A minibinder against an actinomycete ammonia monooxygenase

The binder covered a surface made of strands and their neighboring loops, with charged, hydrophobic and aromatic side chains beside an exposed stretch of backbone. The target was an Actinomycetes protein annotated as ammonia monooxygenase, possibly a single domain of it. Every structure here was predicted, and every binding outcome was inferred from those models without measurement.

Target sequence: MTPRVSAGEGDRWLFWCPGCDHAHVITVPPWTFDGDRERPTVSPSVLVQGVQWAAEHPFYDTAHAGVPEGGAIICHSFVRDGRIEYLNDSTHALAGQTVDLPDWPPRFEEEA

Starting binder, 63 residues: GVRPYLDEDGEPHVELDDPDDEVVDRERLSKNRVALFTKKIRIFLIPLDDDGNIKKFMEIKPQ

Modelled complex:
């Protein structure tokens, strides 16, 4: 069985966000995590914020392509029972949708 | 505001806008991603390019 969250140092927990196409991390505290690594529930919601770069810039965030230069990049989600529920204020293609969390990679950093 | 930078050793860091806050830990999440953690429980995610330069700067918050 393959977990959907990976343990970081201490009380840190990592999951893959398909909307942003990279890892997010939460800590306990201030979040709570129910300890179920296959069907995790994390509370409260997770808000990830950044600022979009110019489209020609190498730092341009393609997962948030609708956001103009200088605009807010937002990924706002609930992680419940192994699913990620994106709120409508998210600026990526999965805004307003609920999807299964993907398995954390079957090998740590491409090696086990 | 808050500003990311590379320190003398080429490691990502953040200059905080709150004088009572400070970075207290860091963790490399993968080859090209570093998280920074502060005394006031702020989390910054810093993706790096293949040359080790800062690619993005994001903050992760409970809501």
């Amino acid at each position: 069985m393959t977990p959907r969250v990976s343990a970081g140092e201490g009380d840190r927990w990592l999951f893959w966000c398909p909307g942003c196409d990279h890892a997010h991390v939460i800590t306990v505290p201030p979040w709570t995590f129910d300890g179920d690594r296959e069907r995790p529930t994390v509370s409260p919601s997770v808000l990830v914020q950044g600022v979009q770069w110019a489209a020609e810039h190498p730092f341009y965030d393609t997962a948030h392509a609708g956001v103009p230069e200088g605009g807010a990049i937002i990924c706002h989600s609930f992680v419940r029972d192994g699913r990620i529920e994106y709120l409508n204020d998210s600026t990526h293609a999965l805004a307003g949708q609920t999807v299964d969390l993907p398995d954390w990679p079957p090998r740590f950093e491409e090696e086990a | 505001g808050v500003r990311p930078y590379l320190d003398e050793d080429g490691e990502p860091h953040v200059e905080l806008d709150d004088p009572d806050d400070e970075v207290v830990d860091r963790e490399r999440l993968s080859k090209n991603r570093v998280a920074l953690f502060t005394k006031k429980i702020r989390i910054f995610l810093i993706p790096l390019d293949d040359d080790g330069n800062i690619k993005k700067f994001m903050e992760i918050k409970p809501q």

Each variant was built on the best design so far, the incumbent, and compared with it.

The first substitution was K to H at position 31, a binder loop site with no consistent target contact. Judged against the incumbent, it conferred no change in predicted binding and was not kept. The histidine lay against target F108, while binder L29 lost target V25.

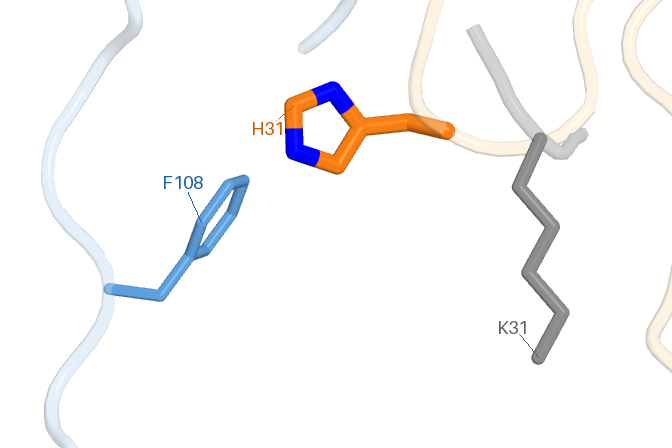
K to H at 31 near target F108, with the old binder laid onto the new pose; close-ups show old side chains gray, new ones orange and target residues blue. The close-ups each come from a single predicted structure, whose polar contacts are dashed; the text follows the consensus of the predictions, so the two can differ.

Next came E to D at position 27 and F to Q at position 57. Binder E27 had rested on target G8 and E9, hydrogen-bonded to the E9 backbone and formed a salt bridge with target R12; binder F57 had only grazed target Q49 and G50. With both substitutions, the binder likely ranked below the incumbent, and it could not be placed reliably. Aspartate keeps the charge but may lack the reach, though either edit could have been responsible.

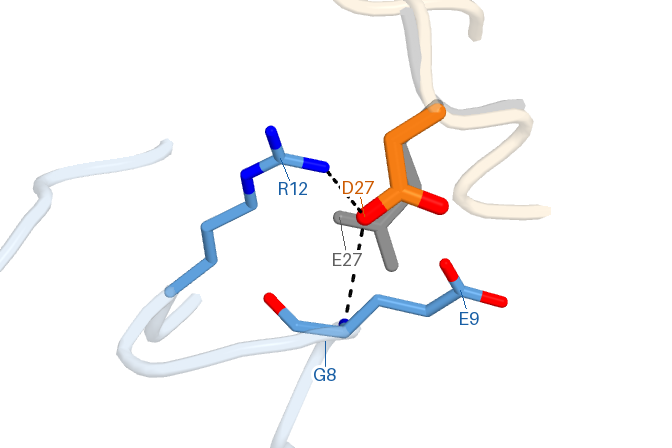
E to D at 27, with target G8, E9 and R12.

D to Q at position 25 was paired with E to H at position 27. Both binder acids had formed salt bridges with target R12. The binder bearing them was predicted to stick far worse than the incumbent. No dependable pose emerged, plausibly because the arginine had lost its negative partners.

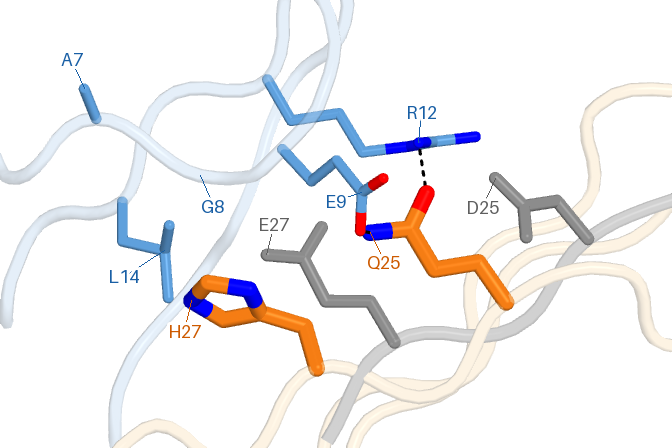
E to H at 27 and D to Q at 25, with target A7, G8, E9, R12 and L14.

Another variant combined P to K at position 47, which had no regular target contact, with K to E at position 56, which had formed a salt bridge with target D61. The bottom line was greatly improved predicted binding, and this became the incumbent. Binder K47 remained off the interface, E56 sat near the like-charged target D61, and binder L29 gained target A23. These contacts hardly explain the gain. Removing a strand proline may have steadied the fold, but neither edit was tested alone.

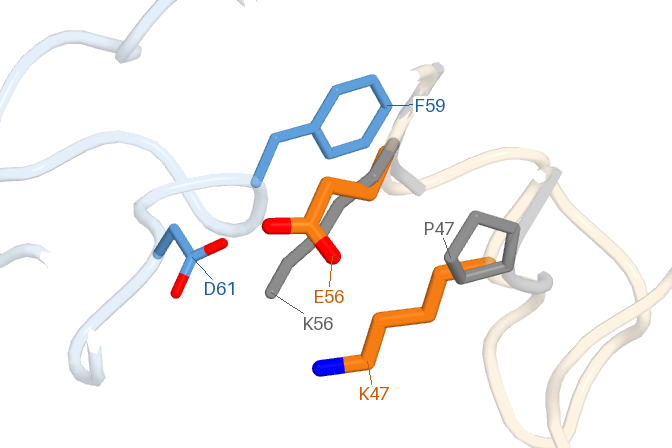
K to E at 56 and P to K at 47, with target F59 and D61.

D to N at position 20 altered a binder loop residue with no lasting target contact. In the models, this variant performed on par with the incumbent and was set aside. The asparagine also stayed clear of the target, so the charge here seemed to matter little.

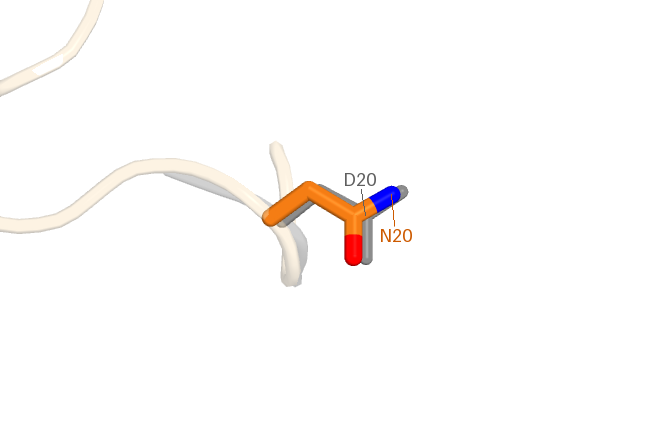
D to N at 20, with no target residue close enough to draw.

E to R at position 27 reversed the charge of the binder residue engaging target G8, E9 and R12. Judged against the incumbent, it conferred sharply diminished predicted binding. The arginine merely brushed target E9, and the backbone hydrogen bond and salt bridge were gone, which probably accounted for the drop.

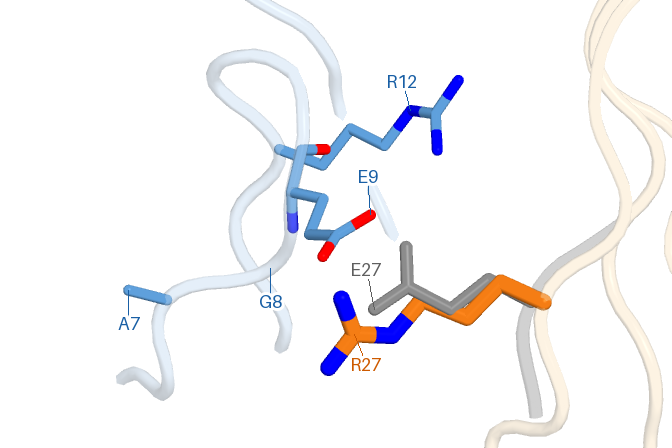
E to R at 27, with target A7, G8, E9 and R12.

I to L at position 60 changed a binder strand residue seated on target W31 and V48. With leucine, the binder likely ranked below the incumbent. It kept those neighbors and added target H24, V25 and V46, so lost contact was not the explanation. Isoleucine's branching near the backbone may have suited the strand better.

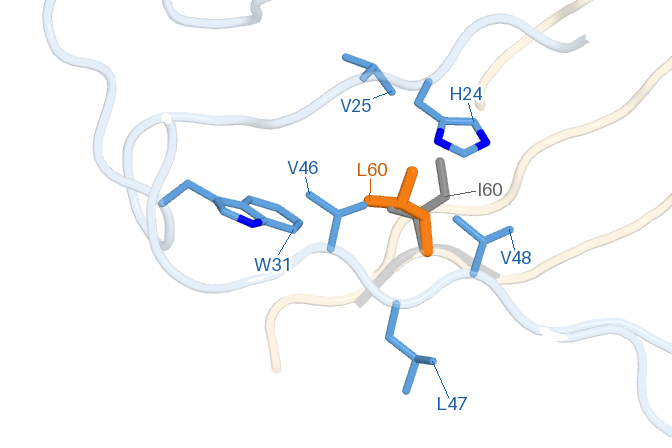
I to L at 60, with target H24, V25, W31, V46, L47 and V48.

R to L at position 33 came with K to I at position 55. The old side chains had lain against target H22 and F59, respectively. This binder was expected to stick far worse than the incumbent, and its placement was uncertain. Long, flexible side chains may fit these aromatic rings better, but the two effects could not be separated.

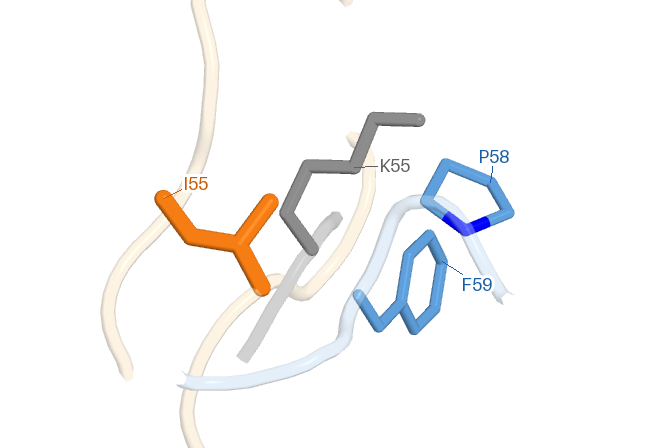
K to I at 55, with target P58 and F59, the variant laid onto the earlier design's pose.

Q to P at position 63 replaced the binder's terminal residue, which had made a backbone hydrogen bond with target S45 and touched target L47 and H76. The computed result was much poorer binding. Proline sat against target P44 and S45 without that bond, and binder P62 lost target P30 and P44. Having no backbone NH, proline probably could not continue the pairing.

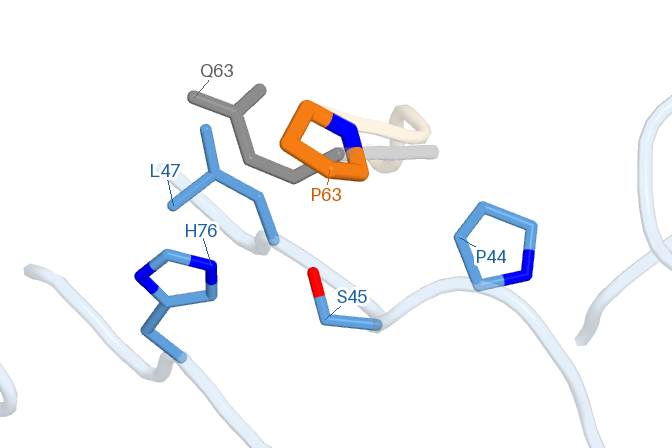
Q to P at 63, with target P44, S45, L47 and H76.

P to Y at position 62 enlarged a binder residue nestled among target P30, W31 and P44. The variant performed worse than the incumbent in the predictions. Tyrosine kept the same partners, so the contacts gave no clear reason; proline's compact, rigid ring may have fitted better.

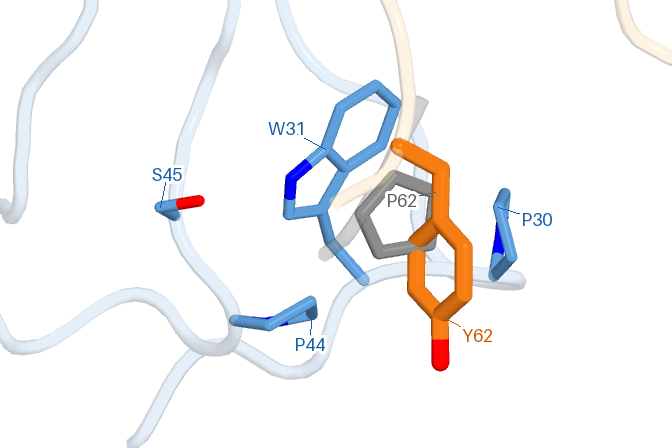
P to Y at 62, with target P30, W31, P44 and S45.

L to A at position 45 trimmed a binder strand residue in light contact with target H22 and A23. Relative to the incumbent, it conferred diminished predicted binding. Alanine no longer held contact with the target, and binder L29 lost target A23, suggesting that the leucine had supported nearby packing.

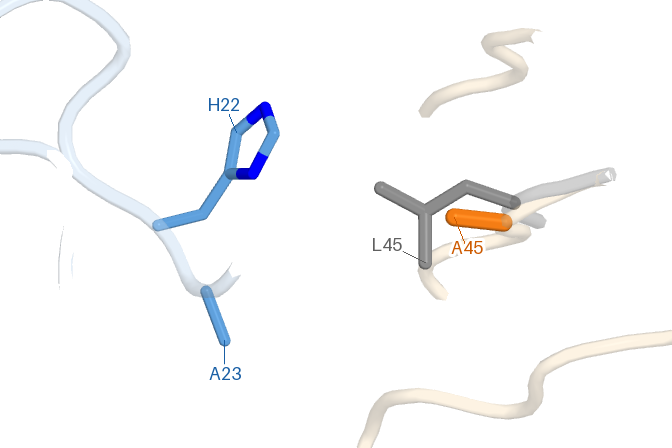
L to A at 45, with target H22 and A23.

F to L at position 57 revisited the binder residue that skimmed target Q49 and G50. With this substitution, the binder likely ranked above the incumbent, and it took over. Leucine touched the same residues just as lightly, while binder Q63 gained packing with target S45 and binder K61 lost packing with target L47. These small shifts left the gain unexplained.

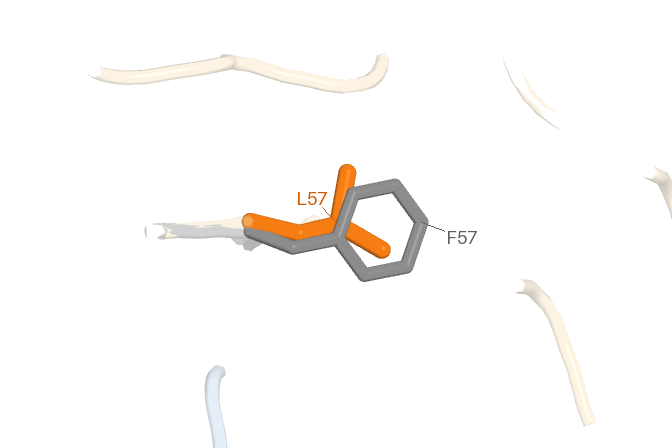
F to L at 57, with no target residue close enough to draw.

R to V at position 26, a site without persistent target contact, accompanied I to R at position 41, which had rested on target P30. The binder bearing them was modelled as sticking worse than the incumbent. Valine made no regular contact, and arginine only grazed target P29. Lost hydrophobic packing was a plausible cause, though not an isolated one.

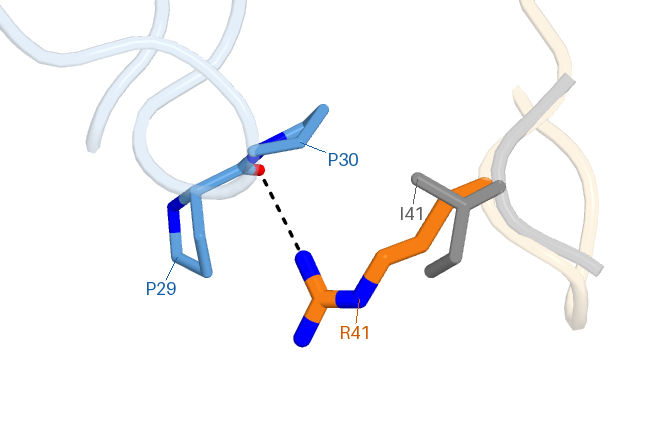
I to R at 41, with target P29 and P30.

E to K at position 8, in a binder loop off the interface, was combined with E to R at position 27, the partner of target G8, E9 and R12. The prediction was far poorer binding. Binder K8 stayed off the target; binder R27 formed a salt bridge with target E9 but lost the backbone hydrogen bond and sat near the positive target R12.

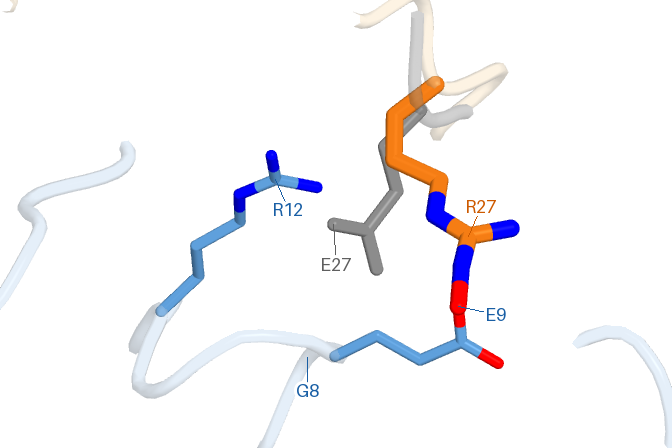
E to R at 27, with target G8, E9 and R12.

E to R at position 27 was then tried alone on this incumbent, again replacing the acid that bridged to target R12. This variant was predicted to perform far worse. The bridge to target E9 reappeared, as did the like-charge approach to target R12. The reversal thus sufficed for a large loss, and pairing with E9 apparently could not replace the glutamate's interactions.

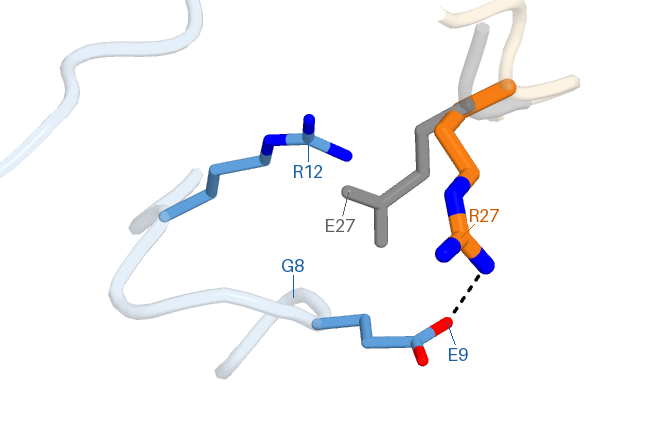
E to R at 27 on its own, with target G8, E9 and R12.

L to W at position 57 was joined by P to A at position 62. The leucine had grazed target Q49 and G50, and the proline had met target P30, W31 and P44. Against the incumbent, the pair conferred diminished computed binding. Tryptophan brushed only target G50, and alanine kept the proline's partners. Extra bulk at 57 or lost rigidity at 62 could have been responsible.

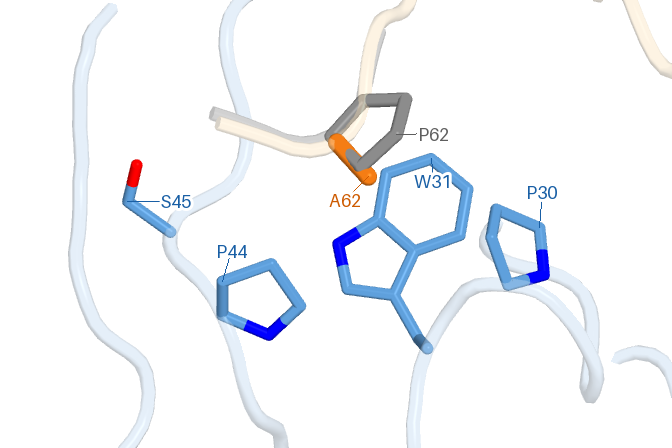
P to A at 62, with target P30, W31, P44 and S45.

L to Y at position 45 came with K to I at position 61. The leucine had lightly touched target H22 and A23; the lysine had paired its backbone with target L47 and hydrogen-bonded to target Q49. With both, the binder likely ranked far below the incumbent. Tyrosine reached target H22, H24 and V25 and hydrogen-bonded to the V25 backbone, while isoleucine kept the backbone pairing but lost the bond to Q49. Despite new contacts elsewhere, binder L29 lost target L14 and A23, so crowding by tyrosine or the missing hydrogen bond may have cost more than was gained.

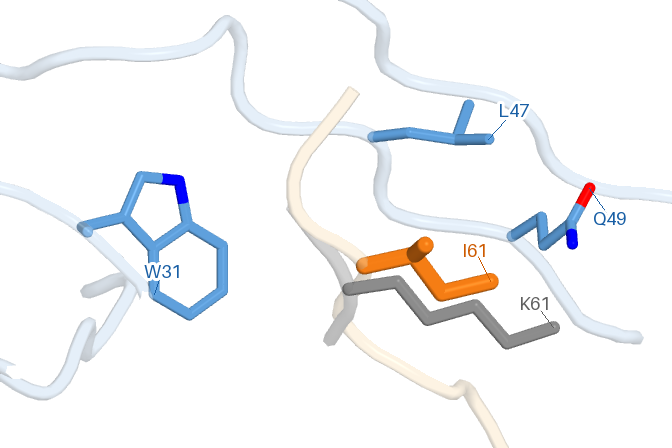
K to I at 61, with target W31, L47 and Q49.

N to K at position 32, a binder loop site without stable target contact, accompanied E to L at position 59, whose backbone had paired with target Q49. This binder was predicted to stick far worse than the incumbent. Lysine reached target A112 and leucine preserved the pairing, while binder L29 lost target A23 and binder Q63 lost packing with target S45. Neither edit could be singled out, and the contacts poorly explained so large a fall.

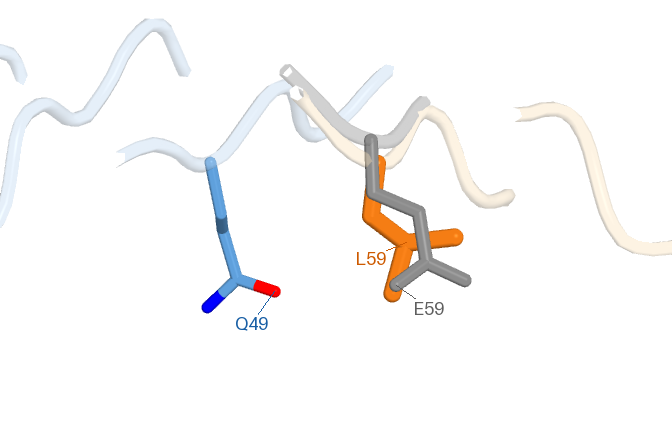
E to L at 59, with target Q49.

L to F at position 29 enlarged the binder residue lying on target L14, A23 and V25. The modelled result was poorer binding. Phenylalanine kept target L14 and V25 but not A23, and binder F37 lost target V25, suggesting that the ring fitted this hydrophobic patch less well.

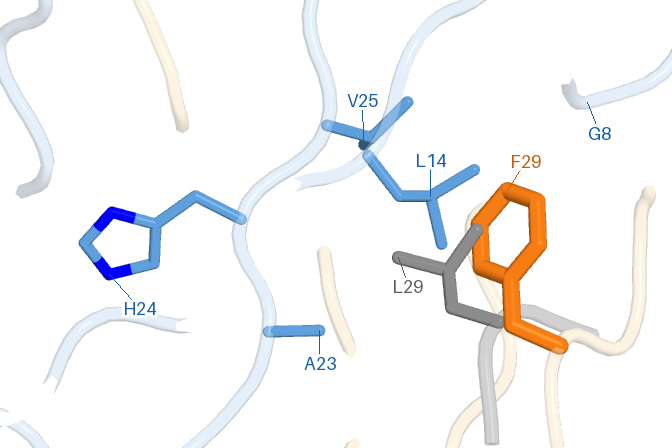
L to F at 29, with target G8, L14, A23, H24 and V25.

The best design carried P to K at position 47, K to E at position 56 and F to L at position 57. It was predicted to bind far better than the start, with a confidently modelled interface.

Final binder: GVRPYLDEDGEPHVELDDPDDEVVDRERLSKNRVALFTKKIRIFLIKLDDDGNIKELMEIKPQ

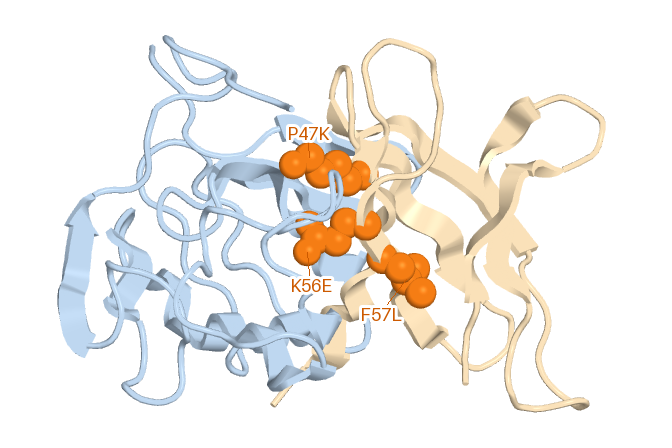
The whole final complex, target pale blue and binder pale orange, with side chains that differ from the start as orange spheres.

The predictions favored acids facing target R12, above all glutamate at binder position 27, beside D25; arginine at 27 consistently fared badly. They favored a binder strand whose backbone at 59, 61 and 63 paired with target Q49, L47 and S45, with isoleucine at 60 and proline at 62 against target W31, and no proline at 63. Leucine suited binder positions 29 and 45, near target A23, and also 57, while binder F37, I41, I43 and M58 supplied further hydrophobic packing. Binder K47 and E56 were supported only as a pair, and the case for keeping binder D25, R33, I41, K55, E59 and K61 also rested on combined edits. Adding aromatic bulk at 29 or 62 was disfavored, and touching more of the target was no guarantee of better predicted binding.